Nanobody variants against an ABM domain-containing protein

The starting design is a 119-residue nanobody that sits with all three CDR loops against its target, an ABM domain-containing protein from Alphaproteobacteria. Every structure and outcome here comes from computation, and no affinity is measured.

Target sequence: MKTRRLPPRGKKGSGLVVMKGERMITEIVEFKVKPGTADDFMKGVKASEELFKNAPGFIGLELHHQIEDPRVFVLLIQWETLAHHMEIFRNSPAFAAWRGNVGEYFAEPPRLQHSETKLRY

Starting binder sequence: QLQLQESGPGLVKPSETLSLTCTVSGGSVSNGSYMWGWIRQPPGKGLEWIGHIYNGEYVFYEPSLENRVTISVDTSKNQFSLKLSSVTAADTAVYYCARETAWGYIDHRGQGTLVTVSS

Co-folded model of the target and the binder:
Amino acid sequence: MKTRRLPPRGKKGSGLVVMKGERMITEIVEFKVKPGTADDFMKGVKASEELFKNAPGFIGLELHHQIEDPRVFVLLIQWETLAHHMEIFRNSPAFAAWRGNVGEYFAEPPRLQHSETKLRY
Amino acid sequence: QLQLQESGPGLVKPSETLSLTCTVSGGSVSNGSYMWGWIRQPPGKGLEWIGHIYNGEYVFYEPSLENRVTISVDTSKNQFSLKLSSVTAADTAVYYCARETAWGYIDHRGQGTLVTVSS
């Protein structure tokens, strides 16, 4: 095995090695949509339900509509590991389909971050 | 202003390793909204995607090249690199470094650098 990596390749082959005990992560994506497309964007997210539910390592998804700016949405997706999102899902046919369901509505490139839960009350 | 600049040898002998570096200015290779990648254009052919790296760690490579490609990041220099091993004349191309959005399209690329594989 060469890497955390490697493509698992979309990967292949040697895949991703998922370490036991890795913490769940949250994907955090901010979308700003083109004027007048908020409903179409939400329909696109809803149409993608099975793409996510069938993705390895998917745990759950919430779509949040920003109160302060109604063109802004925040997608929160919980994955078993960062690699499940950025290596496996990102390089899968499901990602291409997901992009096809929502991508035309972006006014600008989505902003992507990931976090781990460190506290929960 | 984001700028990407390729550097490295323009001539590589067959069977050796092609090695290029991309210097990023006006942005950060550590920005978690982007992947950092390489594409090439062989003479008389279209653009070919080589691969990218996310967060200095998570790579994806074109399947036909994956056994020969390594992409890596040096955050201290704000650079990322391509190594392509065991080159042949078929690897002669103009090589471009590129920034990819989280959605898989390139929004910036460098000027390109010609690498010739020749005895």

Numbering runs sequentially along each chain and follows no antibody scheme. In the binder's CDR3, Trp103 lies in a largely hydrophobic pocket formed by target Phe31, Phe95, Trp98, Arg99, Val102, Phe106 and Pro110. Beside it, binder Ala102 meets target Arg90 and Leu112, and binder Thr101 rests on target Pro109. In CDR2, Tyr54 contacts target Met86 and His114, Tyr58 covers target Leu82 and Ala83, and Val59 and Phe60 touch target Arg5 and Asn91, respectively. From CDR1, Ser33 hydrogen-bonds to the backbone of target Leu112. All mutations below are in the binder.

Candidate 1. The mutations are phenylalanine 60 to aspartate and alanine 102 to aspartate. Phe60 rests on target Asn91, while Ala102 touches target Leu112 and hydrogen-bonds through its backbone to Arg90. The predicted binding verdict: worsened. No reliable pose emerges. Burying a carboxylate beside a leucine could be costly, but the two mutations are not separated.

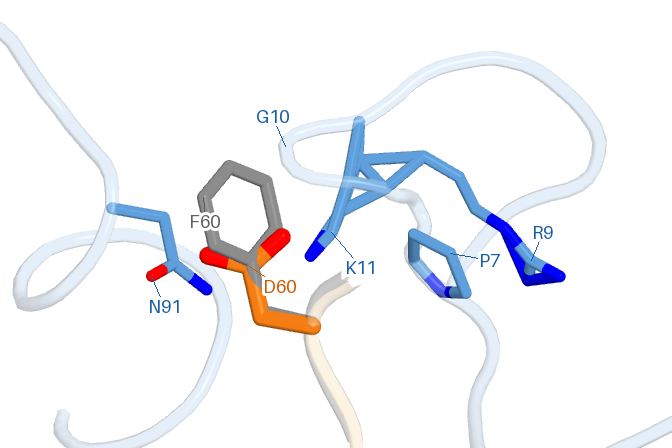
Phenylalanine 60 to aspartate, overlaid on the earlier pose, with the old side chain gray, the new one orange, and target residues including Arg9, Lys11 and Asn91 blue. Throughout, dashed lines are the polar contacts of just the one model drawn; the text follows the consensus of the predictions, so the two can differ.

Candidate 2. Tyrosine 61 to leucine comes with glycine 104 to tryptophan. Tyr61 has no consistent target contact, and Gly104 grazes target Arg90 and Arg99. With both introduced, the predicted affinity falls. The binder's placement becomes uncertain, possibly because an indole needs more room than this part of CDR3 offers.

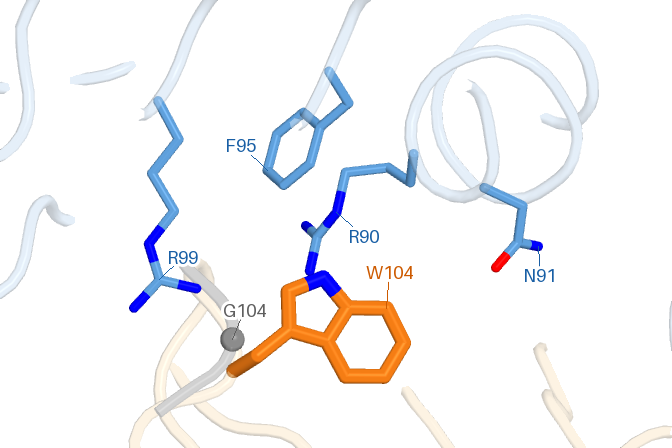
Glycine 104 to tryptophan, with target Arg90, Asn91, Phe95 and Arg99.

Candidate 3. Serine 33 to alanine is paired with glycine 56 to lysine. Ser33 bonds to the backbone of target Leu112, while Gly56 in CDR2 has no lasting contact. The pair may render the binder less potent at binding than the running best, and the model settles on no pose. Either removing the hydroxyl or restricting a flexible loop position could be responsible.

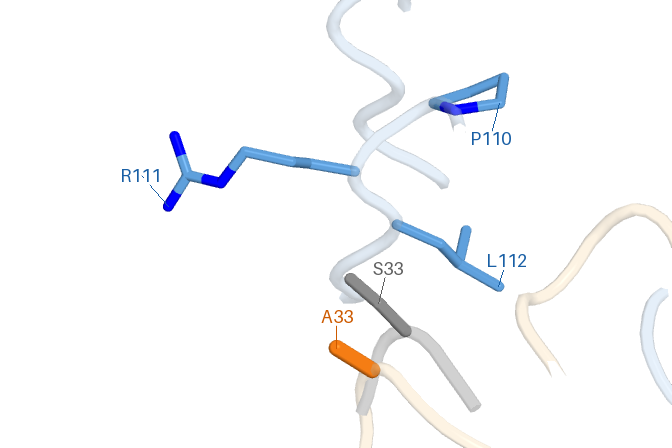
Serine 33 to alanine, with target Pro110, Arg111 and Leu112.

Candidate 4. CDR3 takes tryptophan 103 to glutamate and glycine 104 to tryptophan. Trp103 fills the hydrophobic pocket, and Gly104 brushes the target arginines beside it. On this prediction, the pair would make binding weaker. There is no dependable structure to inspect. Glutamate is probably a poor partner for aromatic walls, and a tryptophan one position along does not appear to compensate.

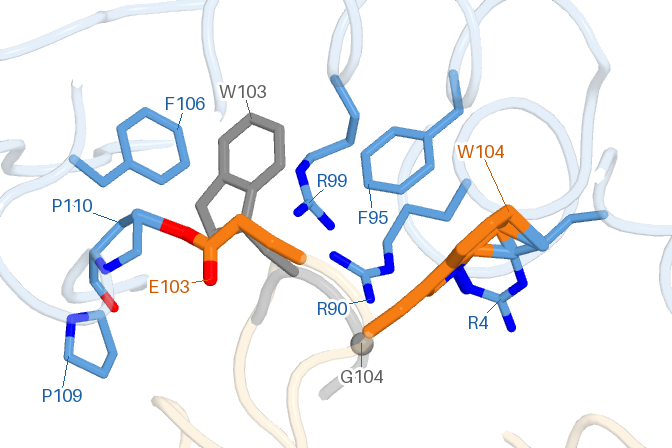
Tryptophan 103 to glutamate and glycine 104 to tryptophan, with target residues including Phe95, Arg99 and Phe106.

Candidate 5. The single mutation phenylalanine 60 to threonine replaces the ring lying against target Asn91. The computed verdict on binding: steady. Thr60 keeps that contact and adds a hydrogen bond to the same asparagine. A hydroxyl suits an amide neighbor, but the bond may only repay the lost ring surface. The starting design remains the running best.

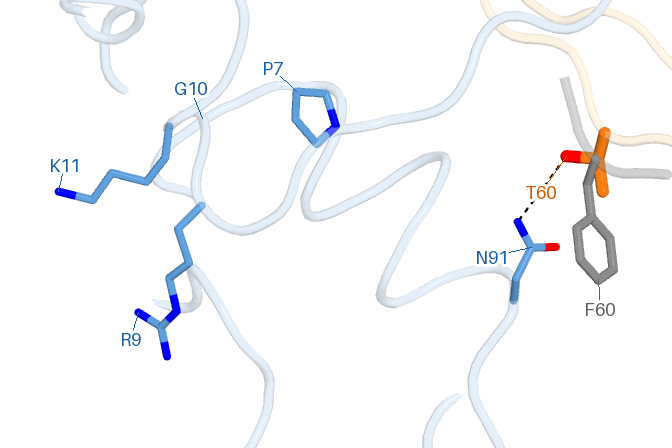
Phenylalanine 60 to threonine, with target residues including Pro7, Arg9 and Asn91.

Candidate 6. Serine 33 to glycine and valine 59 to threonine alter the residues that meet target Leu112 and Arg5, respectively. With these in place, the modelled affinity holds steady. Gly33 only skims target Leu112, and Thr59 lightly touches target Glu87 and Asn91. Neither original contact seems essential, and neither mutation is kept.

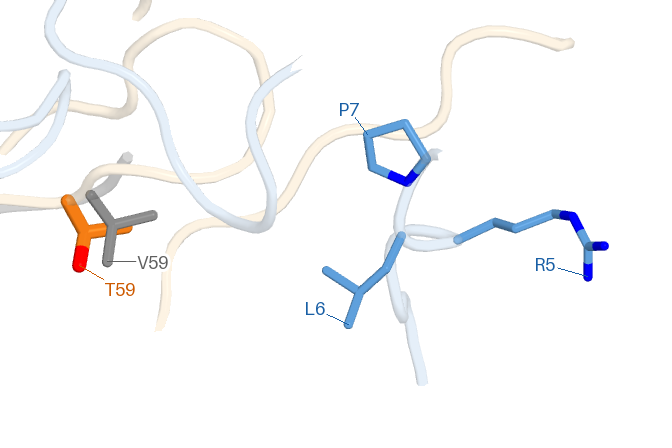
Valine 59 to threonine, with target Arg5, Leu6 and Pro7.

Candidate 7. CDR2 takes tyrosine 54 to isoleucine and valine 59 to phenylalanine. Tyr54 lies against target Met86 and His114, hydrogen-bonding to the histidine, and Val59 touches target Arg5. These mutations are expected to leave the binder less potent than the running best. Its position is unresolved. Isoleucine lacks tyrosine's flat ring and hydroxyl, which may matter, although added bulk at 59 could also interfere.

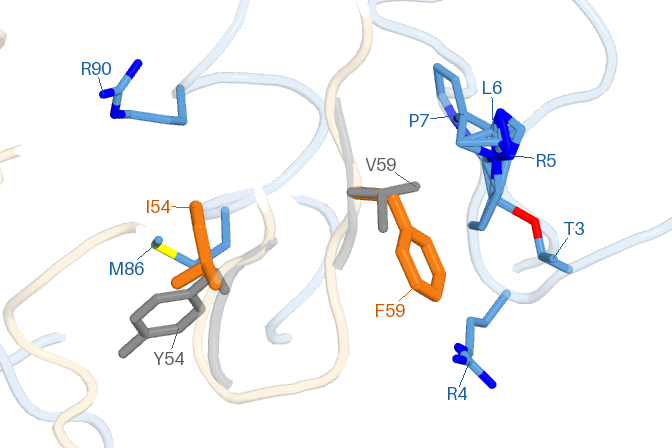
Tyrosine 54 to isoleucine and valine 59 to phenylalanine, overlaid on the earlier pose, with target residues including Arg5, Met86 and Arg90.

Candidate 8. Phenylalanine 60 to glutamine accompanies glutamate 100 to glutamine. Phe60 contacts target Asn91, and Glu100 in CDR3 just reaches target Arg90. On this prediction, binding would be no different. The pose shifts, with Gln60 bonding to the backbone of target Arg90 and Gln100 making no regular contact. Binder Met35 and Tyr58 gain packing against target Arg90 and Met86, respectively, and the backbone of binder Val59 bonds to target Asn91. Losses may offset these gains: binder Ser33 gives up its hydrogen bond, and binder Trp103 leaves target Phe95. The running best is unchanged.

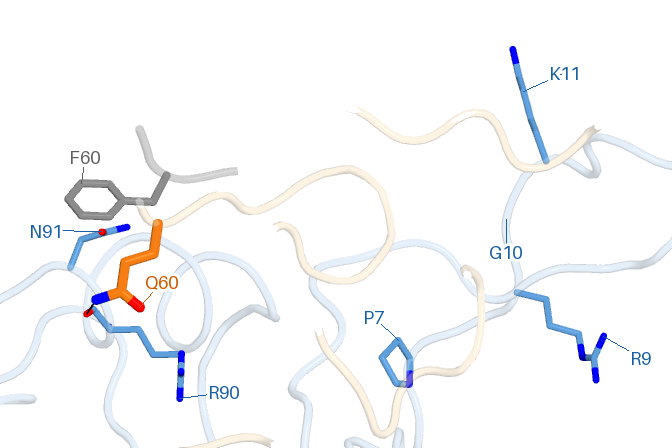
Phenylalanine 60 to glutamine, with target residues including Arg90 and Asn91.

Candidate 9. The mutations are glycine 32 to methionine and tryptophan 103 to isoleucine. Gly32 in CDR1 grazes target Leu112, and Trp103 occupies the pocket. The predicted verdict: binding worsens. No convincing arrangement is found. A short, branched side chain may fill the pocket poorly despite being hydrophobic, though the methionine could share the blame.

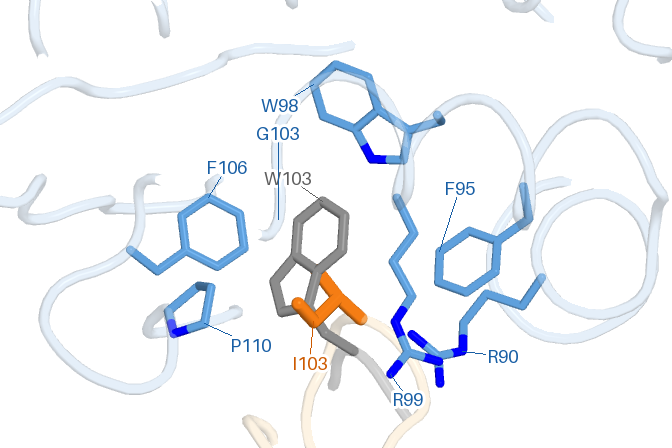
Tryptophan 103 to isoleucine, with target residues including Phe95, Trp98 and Phe106.

Candidate 10. Phenylalanine 60 to glycine removes the side chain facing target Asn91. With this mutation alone, the predicted affinity rises, and the candidate becomes the running best. Gly60 hardly meets the asparagine, and the pose shifts. Binder Tyr58 gains target Met86, the backbone of binder Val59 bonds to target Asn91, and binder Ser33 loses its hydrogen bond. Removing the ring may let CDR2 settle against the target helix. Candidate 8 gains similar contacts without benefit, however, so they are an incomplete explanation.

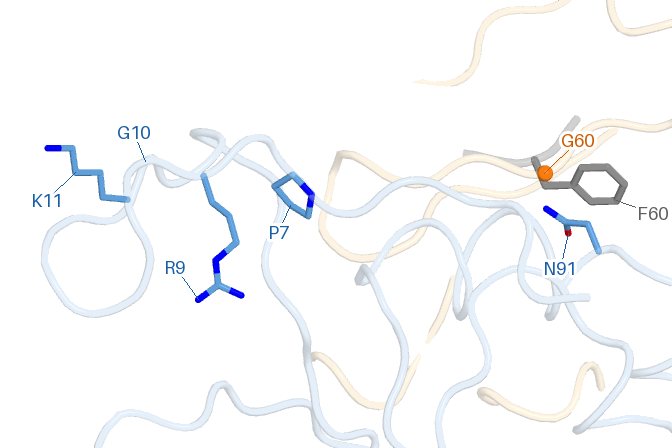
Phenylalanine 60 to glycine, with target residues including Pro7, Lys11 and Asn91.

Candidate 11. Valine 59 to threonine and tryptophan 103 to phenylalanine are added to the Gly60 design. The Val59 backbone bonds to target Glu87 and Asn91, while Trp103 fills the pocket and bonds through its backbone to target Arg99. The pair is predicted to render the binder far more potent, and both mutations are carried forward. Thr59 keeps only the bond to Asn91, and Phe103 retains the pocket contacts except target Phe95. Binder Ser33 regains its hydrogen bond, and binder Tyr54 and Ala102 reach target Leu82 and Pro110, respectively. Binder Ala102 loses its bond to target Arg90, and binder Tyr105 leaves target Arg99. The smaller ring may seat more comfortably, but neither mutation is tested alone.

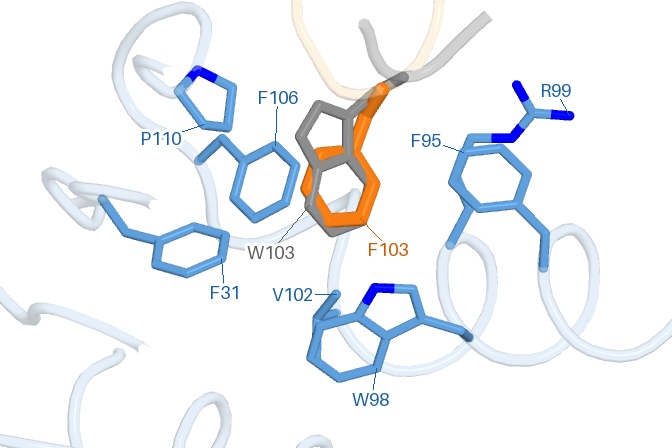
Tryptophan 103 to phenylalanine, with target residues including Phe31, Trp98, Phe106 and Pro110.

Candidate 12. Serine 33 to alanine removes the hydroxyl bonded to the backbone of target Leu112. On this prediction, it would make no difference to binding, and serine stays. Ala33 only brushes the leucine. The hydrogen bond seems to be worth little, perhaps because water can substitute. This points toward Lys56 as the problem in candidate 3, although the background differs.

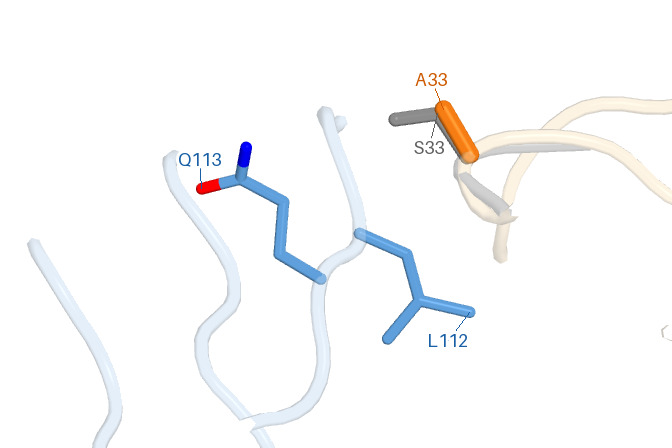
Serine 33 to alanine, with target Leu112 and Gln113.

Candidate 13. Threonine 101 to phenylalanine and alanine 102 to leucine enlarge the CDR3 residues lying on target Pro109 and Pro110, respectively. The computed binding verdict: improved, and both join the running best. Phe101 stays on Pro109. Leu102 reaches target His85, Met86, Phe95 and Leu112 and restores the backbone bond to Arg90. Meanwhile, binder Phe103 loses target Val102, and binder Tyr105 loses target Phe106. Leucine plausibly fills space between helix and strand while the new ring covers the proline, though their shares are unknown.

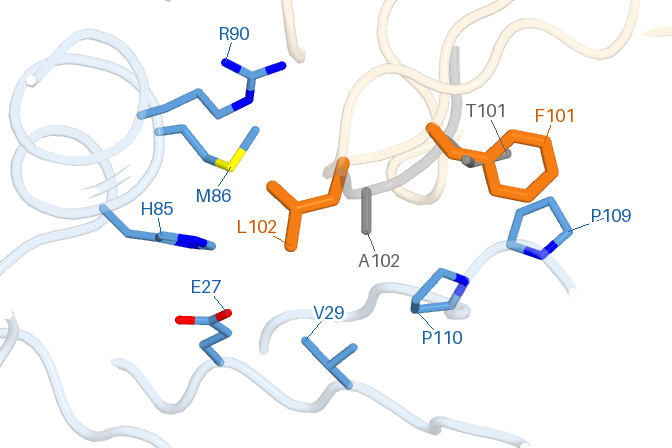
Alanine 102 to leucine and threonine 101 to phenylalanine, with target residues including His85, Met86, Arg90 and Pro109.

Candidate 14. Glutamate 57 to methionine comes with glycine 104 to tryptophan. Glu57 in CDR2 has no persistent target contact, and Gly104 skims target Arg90 and Arg99. With the pair introduced, the predicted affinity falls sharply, and the binder cannot be placed reliably. Every candidate carrying Trp104 fares worse, which suggests crowding there, although each has another mutation too.

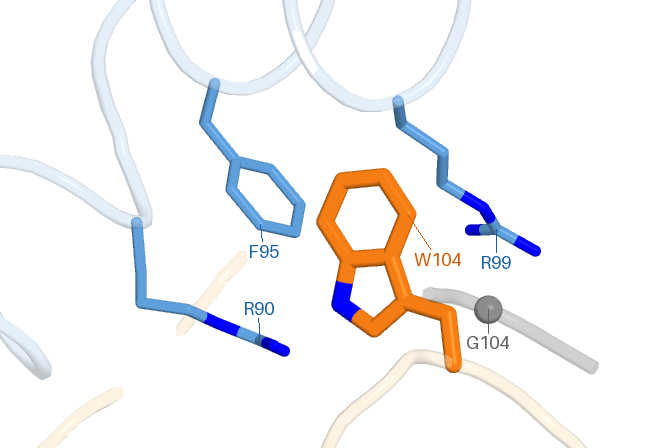
Glycine 104 to tryptophan, with target Arg90, Phe95 and Arg99.

Candidate 15. The mutations are phenylalanine 103 to valine, in the pocket, and glycine 104 to lysine, beside target Arg90 and Arg99. They are expected to render the binder far less potent than the running best. No trustworthy pose results. Valine probably underfills the pocket, and lysine would bring bulk and positive charge close to the arginines.

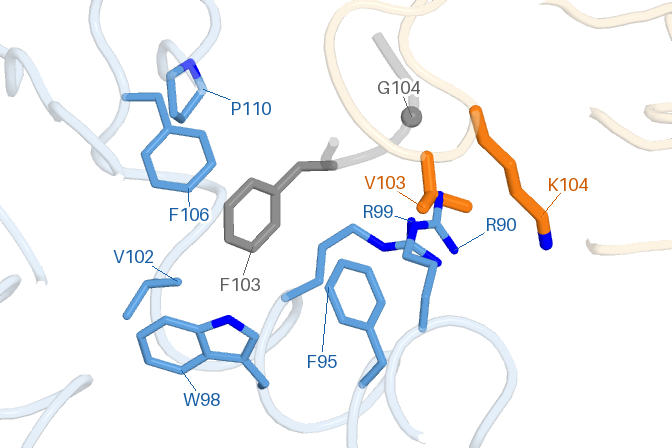
Phenylalanine 103 to valine and glycine 104 to lysine, overlaid on the earlier pose, with target residues including Arg90, Trp98 and Arg99.

Candidate 16. Serine 33 to arginine is combined with phenylalanine 103 to isoleucine. Ser33 bonds to target Leu112, and Phe103 sits among the pocket's aromatic rings. On this prediction, binding would be much weaker. The geometry of the complex is uncertain. As in candidate 9, isoleucine may be a poor substitute for a ring, though arginine could also crowd the target strand.

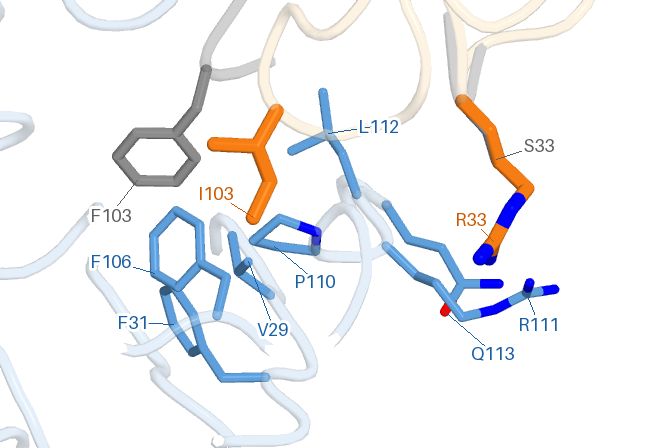
Phenylalanine 103 to isoleucine and serine 33 to arginine, overlaid on the earlier pose, with target residues including Phe31, Phe106 and Leu112.

Candidate 17. Glycine 60 to phenylalanine and phenylalanine 101 to threonine restore starting residues. Gly60 grazes target Asn91, and Phe101 covers target Pro109. The predicted verdict: binding is greatly worsened. Phe60 presses on the asparagine again, but Thr101 holds no stable contact. Binder Ser33 loses its hydrogen bond, and binder Tyr54 loses both its packing and its bond with target His114. The ring at 60 may disturb the seating, consistent with candidate 10, and uncovering the proline may add to the cost.

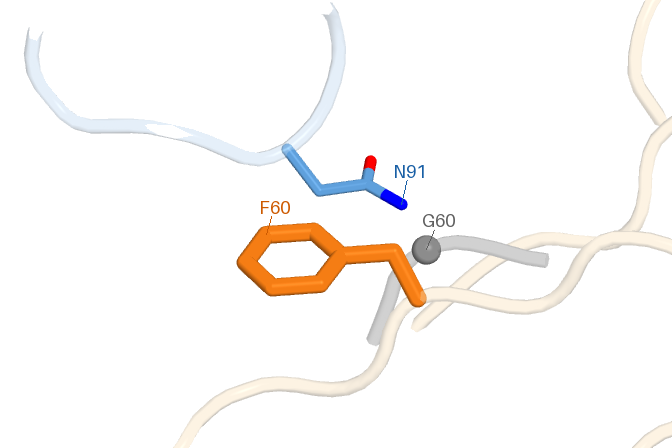
Glycine 60 to phenylalanine, with target Asn91.

Candidate 18. Glutamate 57 to arginine accompanies leucine 102 to phenylalanine. Glu57 has no regular partner on the target, while Leu102 lies among target His85, Met86, Phe95 and Leu112. With both introduced, the modelled affinity drops steeply. Arg57 also finds no partner, and Phe102 keeps leucine's contacts while adding packing against target Arg90. Binder Tyr105 regains target Phe106, but binder Glu100 loses its salt bridge to target Arg90, and binder Met35 and Tyr54 lose target Met86 and Leu82, respectively. The larger ring may wedge neighboring contacts apart, although the charge reversal at 57 cannot be excluded.

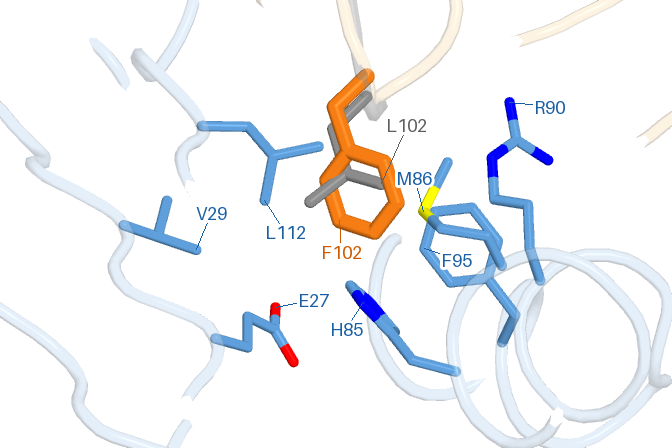
Leucine 102 to phenylalanine, with target residues including His85, Met86, Arg90 and Phe95.

The best design overall is candidate 13, which has a confidently modelled interface and is predicted to bind far better than the start. It carries valine 59 to threonine, phenylalanine 60 to glycine, threonine 101 to phenylalanine, alanine 102 to leucine and tryptophan 103 to phenylalanine.

Final binder sequence: QLQLQESGPGLVKPSETLSLTCTVSGGSVSNGSYMWGWIRQPPGKGLEWIGHIYNGEYTGYEPSLENRVTISVDTSKNQFSLKLSSVTAADTAVYYCAREFLFGYIDHRGQGTLVTVSS

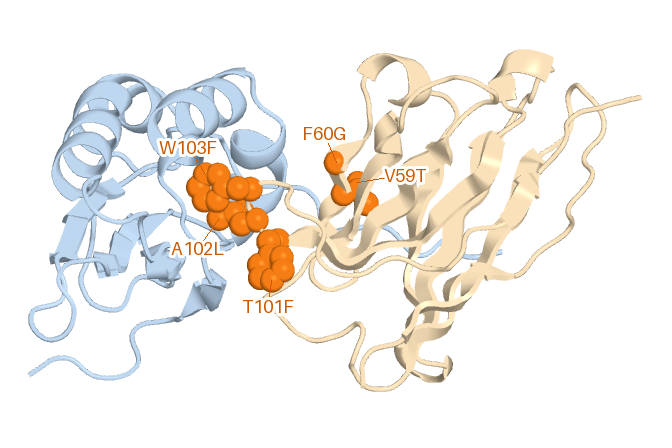
The whole final complex, with the target pale blue, the binder pale orange, and side chains that differ from the start as orange spheres.

Against this target, the predictions favor a hydrophobic CDR3 with carefully sized side chains. Binder position 103 suits an aromatic ring, phenylalanine in the best design, in the pocket around target Phe31, Trp98 and Phe106. Leucine at 102 spans target Met86 and Leu112, phenylalanine at 101 covers target Pro109, and binder Glu100 pairs with target Arg90. In CDR2, the favored arrangement has tyrosines at 54 and 58 against target Leu82 and Met86, a backbone bond from Thr59 to target Asn91, and glycine at 60. In CDR1, Met35 also meets target Met86, while position 33 tolerates small residues without its hydrogen bond.

The predictions disfavor designs with aliphatic or acidic residues at binder position 103, aspartate or phenylalanine at 102, large side chains at 104, or isoleucine at 54. These cautions all rest on paired mutations, so they are less certain than the preference for glycine over phenylalanine at 60.